# An antibody Fv against a TOG array regulator

The target is TOG array regulator of axonemal microtubules protein 2-like, from Passeriformes, possibly a single domain of it.

Target sequence: MKEFSHQWSQLSGQALLDVAECIAELVEWVYARSPEVVQRYALPVLWSFLDNKALPVRSANIRTVATKLALALYEAMGNKLKKCAASKPPHMRENLSNILYC

Starting Fv, numbered sequentially along each chain: VH: EVQLLESGGRLVQPGGSLTLSCAASGFTFSKQFFSWLRQAPGKGLEWVSGIGDNPKYTYYAASVKGRFTISRDNSKNTLYLQMNSLTADDTAVYYCAKDQRIGNTPYYLAYWGQGTLVTVSS VL: DIQMTQSPSTLSASVGDRVNITCRASQSILKYLAWYQQKPGKAPKFLMYKASNLYTGVPSRFSGSGSGTEFTLTISSLQPDDFATYYCQHSLQLPATFGQGTKVEIK

Predicted complex (target, then binder):
């Protein structure tokens, strides 16, 4: 997880989507062992997807990957995810609420 | 005991309108997520619409978007589906269903009503 | 939208048989898959969530497996009460689309 998230800022397009999906698959296992790793390295990837104000109208592919990542993080973190999001701009909080139905 | 009861299904002519209701009991209605689903005679299940605990968050299948409106009245523990511009393709048994959040993951439709039949025919 | 495809469409079996029903997603849905049972004239009954977890009150002869794009519902020893139509549904996002159904009939 660290190796992927460390280099994700240099990724674009499909590579970023692939990394985000890979992170989503790993979150449950990693969070059970090292919650700080998920919060430090996985959350910035989620914030990157949520920062796009057009996310609700983006292509189904981008929205689906963001949903996989958000759901995996929410399943692992619960309300801690929402607490981490509380400091984020309104459009990011709105995008997260839309994905999670809360 | 969770109970969901649909009503309002009837025969309607093409182009007509109809509102379905779903009365709920046995749980805290205002904190729950609901869906409408339908099943055409002899066919499979189709998800139609959903509404969150915040009624601002509403969702529609492409086949009904713009024609159907989901809403809720928390004071009456009732879910609604307003259906406009009906066509023969809308003929189905309509179910309301309650999402069962298991852990933090939604979309598991654990509780269903008995269904109400909508027929769109000349 | 994510499409769900079931196979077979119809399956003939006898009481005591082992039955497998396959569900495929048009893209990865991770583990977010549910199974439902429906008998004629009745509402669907929730069986399984997250691909492999039984819902409360579901008999242990039901089991599920898979992740990503391919999933299987297994009935280890078919009982008379199990003759019904089975649906898979992804539970990743809306629209939460269903497979077309698999009818399990008496042989």
């Amino acid at each position: 997880m660290k190796e992927f998230s460390h280099q994700w800022s240099q990724l674009s397009g499909q590579a970023l989507l692939d990394v985000a999906e890979c992170i989503a698959e790993l979150v449950e296992w990693v969070y059970a062992r090292s919650p700080e790793v998920v919060q430090r390295y996985a959350l910035p990837v989620l914030w990157s997807f949520l920062d796009n104000k057009a996310l609700p109208v983006r292509s189904a592919n981008i929205r689906t990957v963001a949903t996989k990542l958000a759901l995996a993080l929410y399943e692992a973190m619960g309300n801690k995810l929402k607490k981490c999001a509380a400091s984020k701009p309104p459009h990011m909080r709105e995008n997260l609420s839309n994905i999670l139905y809360c | 005991e969770v109970q969901l009861l649909e009503s309002g299904g009837r025969l309607v002519q093409p182009g007509g309108s109809l509102t379905l209701s779903c009365a709920a009991s046995g749980f805290t209605f205002s904190k729950q997520f609901f869906s409408w689903l339908r099943q055409a005679p002899g066919k499979g299940l189709e998800w139609v619409s959903g509404i969150g605990d915040n009624p601002k968050y509403t969702y529609y299948a492409a086949s009904v978007k713009g024609r159907f409106t989901i809403s809720r009245d928390n004071s009456k523990n009732t879910l609604y589906l307003q259906m406009n511009s009906l066509t023969a393709d809308d003929t189905a048994v309509y179910y309301c269903a309650k999402d069962q959040r298991i852990g933090n993951t939604p979309y598991y439709l654990a509780y269903w009503g008995q269904g109400t039949l909508v027929t769109v025919s000349s | 939208d994510i499409q769900m495809t079931q196979s077979p469409s119809t399956l003939s079996a006898s009481v005591g048989d082992r039955v497998n029903i396959t569900c495929r997603a048009s893209q990865s849905i991770l583990k977010y898959l549910a199974w439902y049972q429906q008998k004629p004239g009745k509402a669907p009954k929730f069986l399984m969530y997250k691909a492999s977890n039984l819902y409360t009150g579901v008999p242990s002869r039901f089991s599920g497996s898979g992740s990503g794009t391919e999933f299987t519902l297994t009935i280890s020893s078919l009982q008379p009460d199990d003759f019904a139509t089975y649906y898979c549904q992804h539970s990743l996002q809306l629209p939460a689309t269903f497979g077309q159904g698999t009818k399990v009939e008496i042989k």

All structures and binding effects described here are predictions, and none has been measured.

## Heavy- and light-chain loops

The first candidate combines H:F33I, L:S28Q and L:L92F, and the calculation strongly disfavors it. (H: and L: mark the binder's heavy and light chains; unprefixed residues belong to the target.) In the starting design, H:F33 rests against Y101, while L:L92 and a backbone hydrogen bond from L:S28 engage K68. The variant has no reliable docked structure, so the blame cannot be divided. The starting design remains the incumbent, the best so far.

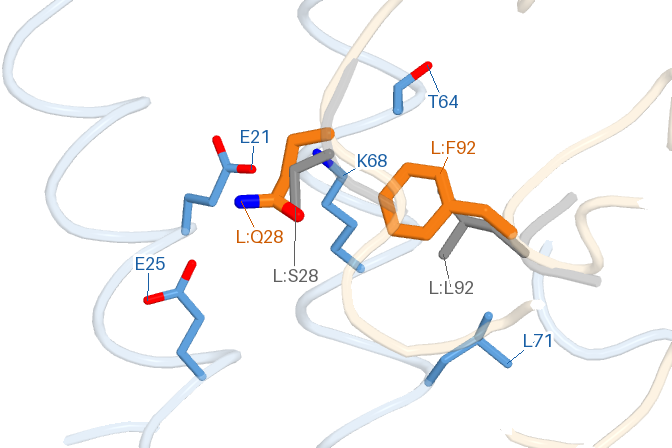
L:L92F and L:S28Q are overlaid on the earlier pose near T64, K68 and L71, with old side chains gray, new ones orange and target residues blue. Here and below, any dashes link polar atoms that lie close in one sampled model; the text follows the consensus of the predictions, so the two can differ.

H:Y57W, H:Y59S and L:L30M together leave predicted binding about the same and are not kept. The tryptophan lies against Y101, whereas H:Y57 touched N98, and the serine gives up the contact H:Y59 made with Y101. One aromatic ring may be standing in for another. The methionine retains leucine's contact with K68, though not with E25.

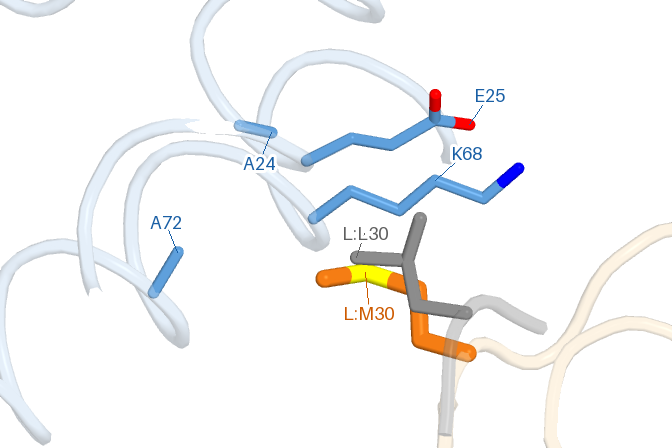
L:L30M is shown with E25, K68 and A72.

With H:N104G, the design is less likely to bind, by the model. The CDR-H3 asparagine lies against Y74 and hydrogen-bonds to its backbone; with glycine, no dependable pose emerges. Removing the side chain probably costs both contact surface and loop rigidity.

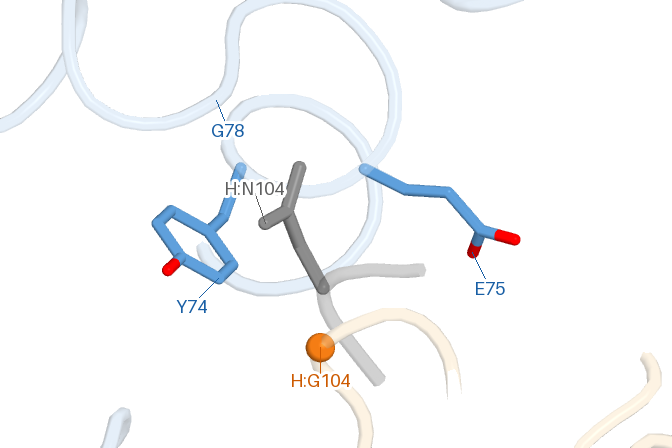
H:N104G is shown beside Y74, E75 and G78.

The combination of H:T105S, L:Q93M and L:A96W is favored by the calculation and becomes the incumbent. The methionine trades glutamine's hydrogen bond to T64 for packing against both R63 and T64, which suits a flexible, nonpolar side chain. The serine only grazes E75, where threonine packed, and L:96 makes no lasting target contact before or after. Elsewhere, H:R101 gains a hydrogen bond to the L100 backbone, and H:N104 shifts its hydrogen bond from the backbone of Y74 to that of E75. No single replacement can be credited.

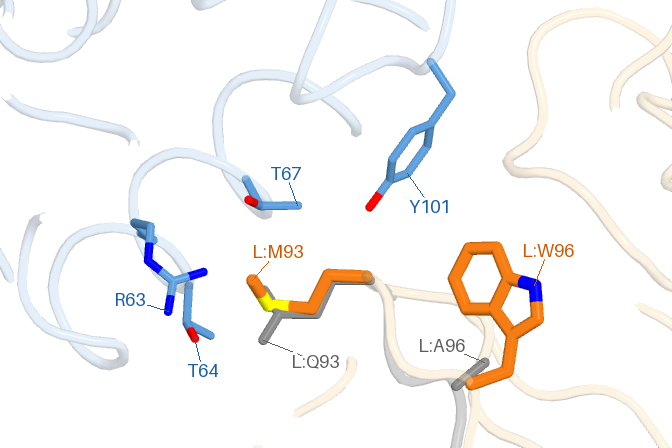
L:Q93M and L:A96W are shown with R63, T64, T67 and Y101.

## The light chain along the K68 helix

L:Y32D makes binding much less likely, by the model. This CDR-L1 tyrosine covers L71 and hydrogen-bonds to E75, and the aspartate variant cannot be placed reliably. Aspartate lacks the ring and brings negative charge toward a glutamate, either of which could explain the loss.

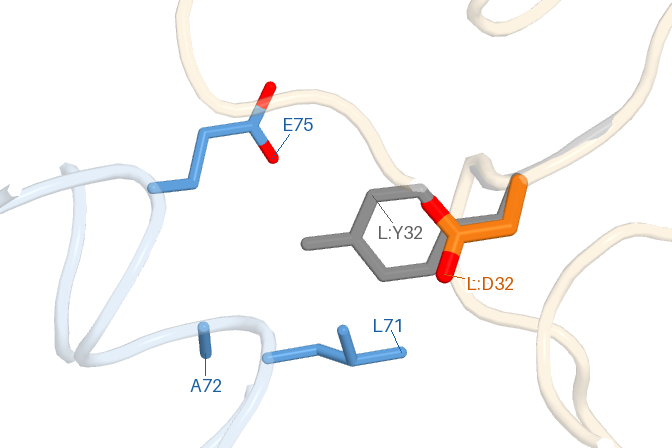
L:Y32D is overlaid on the earlier pose beside L71, A72 and E75.

The calculation also strongly disfavors L:L92Y. The CDR-L3 leucine fits against T67 and K68, whereas tyrosine yields no trustworthy pose. A rigid ring may be too large for this spot, a reading consistent with the earlier candidate containing L:L92F.

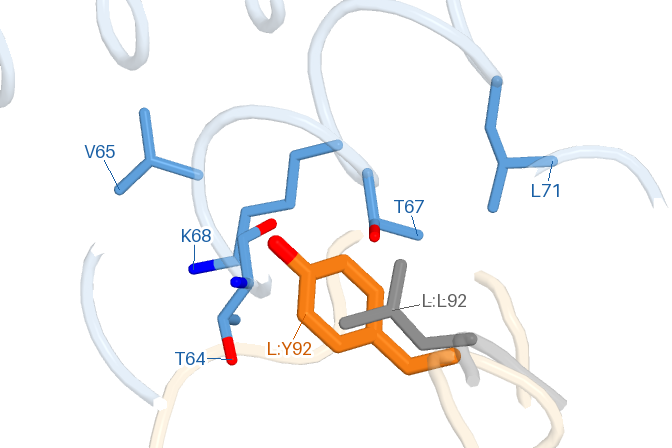
L:L92Y is overlaid on the earlier pose among T64, T67, K68 and L71.

## CDR-H3 and the surroundings of Y101

H:I102F is more likely to bind, by the model, and joins the incumbent. Neither side chain touches the target consistently, and H:Y107 even loses a hydrogen bond to the Y101 backbone. The contacts do not explain the gain, though the ring might support the shape of CDR-H3.

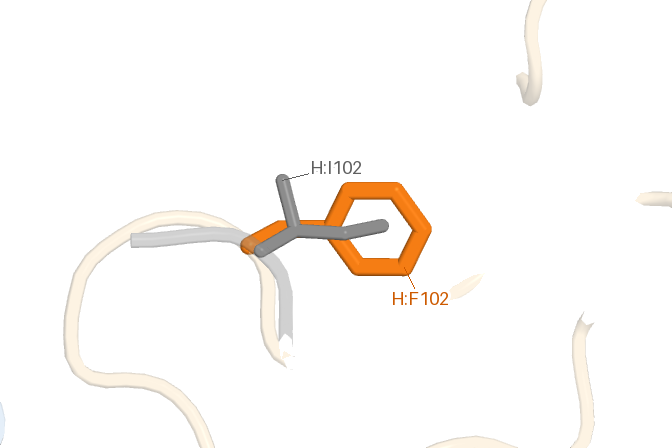
H:I102F is shown with no target residue close enough to draw.

Next come H:N54D, L:L30G and L:L94T, a set the calculation strongly disfavors. H:54 stays clear of the target with either side chain. Glycine scarcely reaches K68, and the threonine variant loses both the packing and the backbone hydrogen bond that L:L94 offered Y101. New contacts, including a hydrogen bond from L:Q27 to T64, apparently do not compensate. This candidate alone cannot show which loss matters.

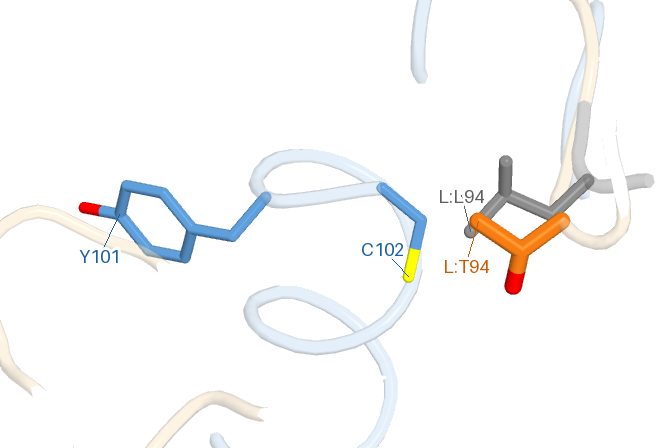
L:L94T is shown with Y101 and C102.

H:Y107F is neither favored nor disfavored by the calculation, so the incumbent stands. Phenylalanine sits against Y101 as tyrosine did, although L:L94 loses its backbone hydrogen bond to that residue. The ring appears to be the useful part of H:Y107, with the hydroxyl dispensable.

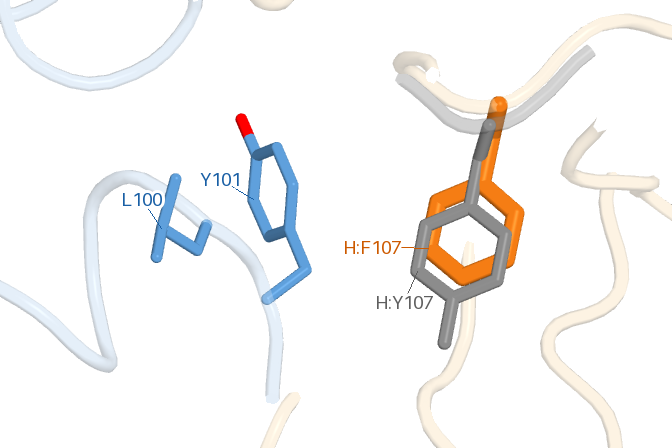
H:Y107F is shown beside L100 and Y101.

## CDR-L1 and CDR-L3

A candidate carrying L:L30G, L:K31R and L:L94T is far less likely to bind, by the model. Neither lysine nor arginine at L:31 holds a steady contact in this comparison. This time the threonine preserves both interactions with Y101, while glycine again only brushes K68, pointing suspicion toward L:30.

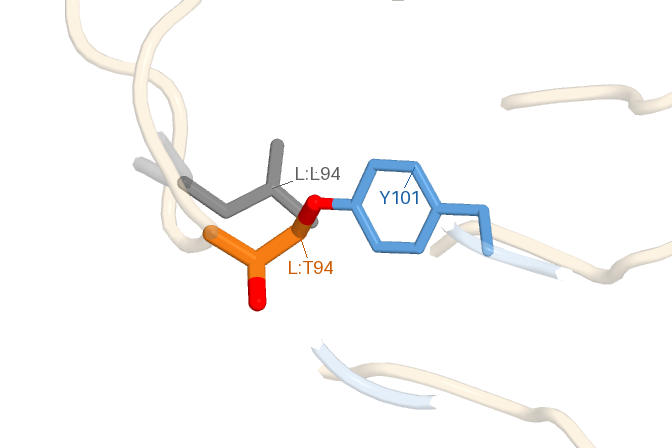
L:L94T is shown next to Y101.

On its own, L:L94T makes little difference to predicted binding and is not adopted. Threonine keeps the packing and backbone hydrogen bond to Y101, and L:W96 now touches that tyrosine too. A smaller, partly polar side chain thus seems acceptable here.

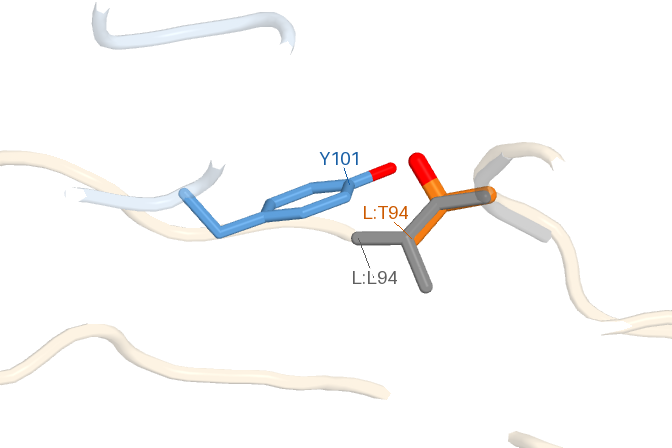
The single replacement L:L94T is shown with Y101.

L:L30G alone is strongly disfavored by the calculation. Leucine lies against K68, and without it the model finds no convincing pose. This replacement is enough to account for both earlier combinations that contained it. A lysine's long hydrocarbon stem offers a nonpolar surface that leucine or methionine can cover and glycine cannot; glycine may also loosen the loop.

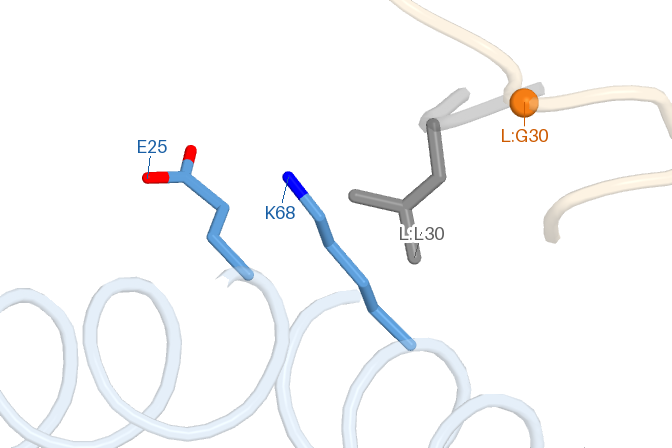
L:L30G is shown with E25 and K68.

## CDR-H2 and CDR-H3

The calculation favors H:T58I, which is carried into the incumbent. Neither threonine nor isoleucine holds a target contact, but the neighbors change: H:K56 gains a hydrogen bond to S97 and H:Y57 settles against Y101, while L:L94 loses its backbone hydrogen bond. Isoleucine may help indirectly by positioning CDR-H2.

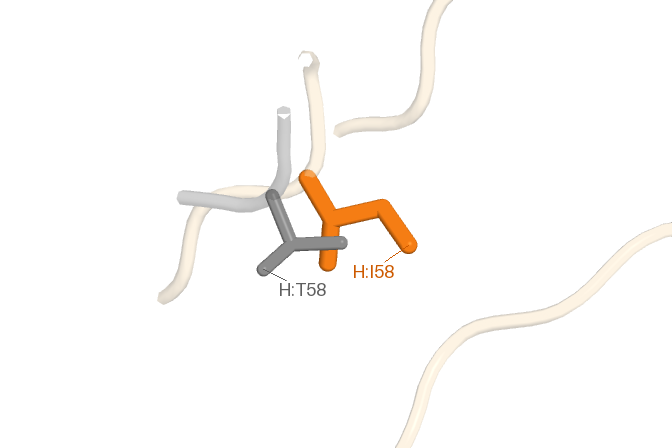
H:T58I is shown with no target residue within drawing range.

H:R101T, H:S105L and L:L92K jointly make binding much less likely, by the model. The Fv docks differently, and none of the three new residues engages the target steadily. Gone are the arginine's hydrogen bond to the L100 backbone, the serine's faint contact with E75, and the leucine's packing on T67 and K68. A lysine at L:92 could be repelled by K68, but its share of the loss is not isolated.

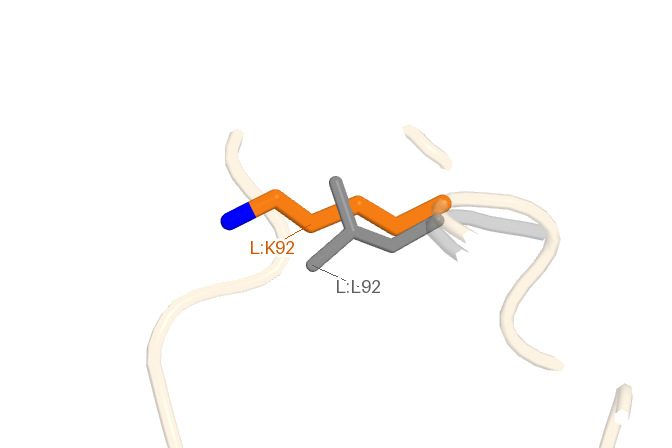
L:L92K is shown with the old binder overlaid on the new pose and no target residue near enough to draw.

H:N104H leaves the predicted likelihood of binding essentially level, and asparagine stays. Histidine keeps the contact with Y74 and touches G78 in place of E75. Set beside the glycine result, this suggests that the position needs a side chain against Y74 but allows some choice.

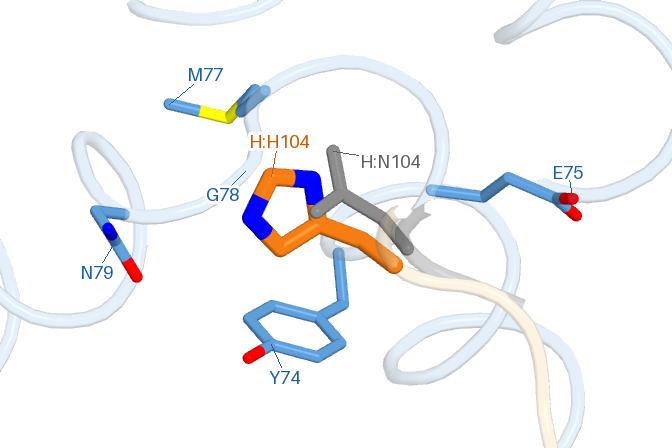
H:N104H is shown beside Y74, E75, M77 and G78.

The set H:G52A, H:N54D and L:L30E is strongly disfavored by the calculation. The two original CDR-H2 residues have no regular target contact, L:L30 covers K68, and the variant gives no credible pose. Glutamate might seem a natural partner for lysine, but it replaces a nonpolar contact and adds negative charge near E25. That explanation is tentative, since the heavy-chain replacements could also distort their loop.

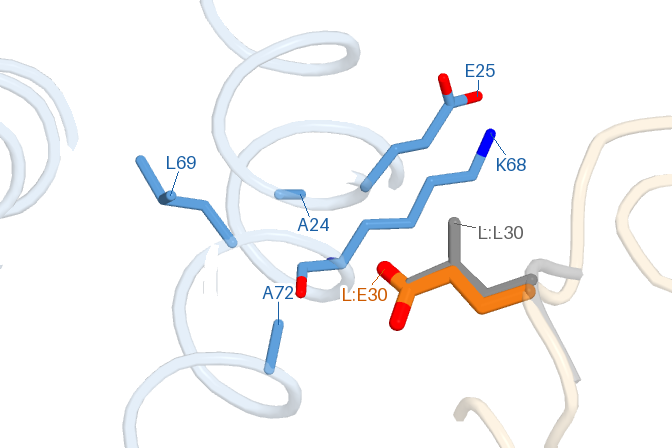
L:L30E is overlaid on the earlier pose near E25, K68 and A72.

## The whole interface

The best design carries H:T58I, H:I102F, H:T105S, L:Q93M and L:A96W. By the model, it is far more likely to bind than the starting Fv, and its interface is predicted with confidence.

Final sequence: VH: EVQLLESGGRLVQPGGSLTLSCAASGFTFSKQFFSWLRQAPGKGLEWVSGIGDNPKYIYYAASVKGRFTISRDNSKNTLYLQMNSLTADDTAVYYCAKDQRFGNSPYYLAYWGQGTLVTVSS VL: DIQMTQSPSTLSASVGDRVNITCRASQSILKYLAWYQQKPGKAPKFLMYKASNLYTGVPSRFSGSGSGTEFTLTISSLQPDDFATYYCQHSLMLPWTFGQGTKVEIK

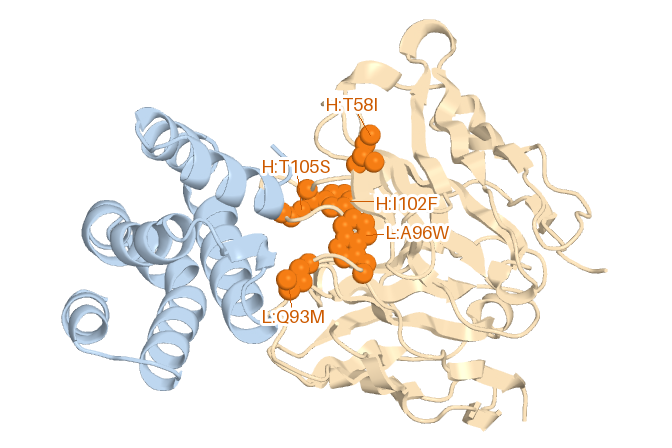
The final complex has the target in pale blue, the binder in pale orange and the side chains that differ from the start as orange spheres.

Along the target's helix from R63 to E75, the predictions favor close nonpolar packing: leucine at L:92 against T67 and K68, and leucine, or perhaps methionine, at L:30 against K68. They also favor tyrosine at L:32 for L71 and E75, and asparagine or histidine at H:104 for Y74. Methionine at L:93 covers R63 and T64, though its benefit appears only in combination. Lysines L:K31 and L:K50 form salt bridges with E28 and E75, but neither is tested alone.

Near the target's C terminus, Y101 is surrounded by the rings of H:F33, H:Y57, H:Y59 and H:Y107, together with L:L94, while H:R101 hydrogen-bonds to the L100 backbone. This patch tolerates phenylalanine at H:107 and threonine at L:94. Away from direct contact, the predictions favor the hydrophobic residues H:I58 and H:F102.

The clearest replacements to avoid, by the calculation, are glycine at L:30 or H:104, aspartate at L:32 and tyrosine at L:92. Glutamate at L:30 and phenylalanine or lysine at L:92 are also suspect, on the weaker evidence of combined replacements.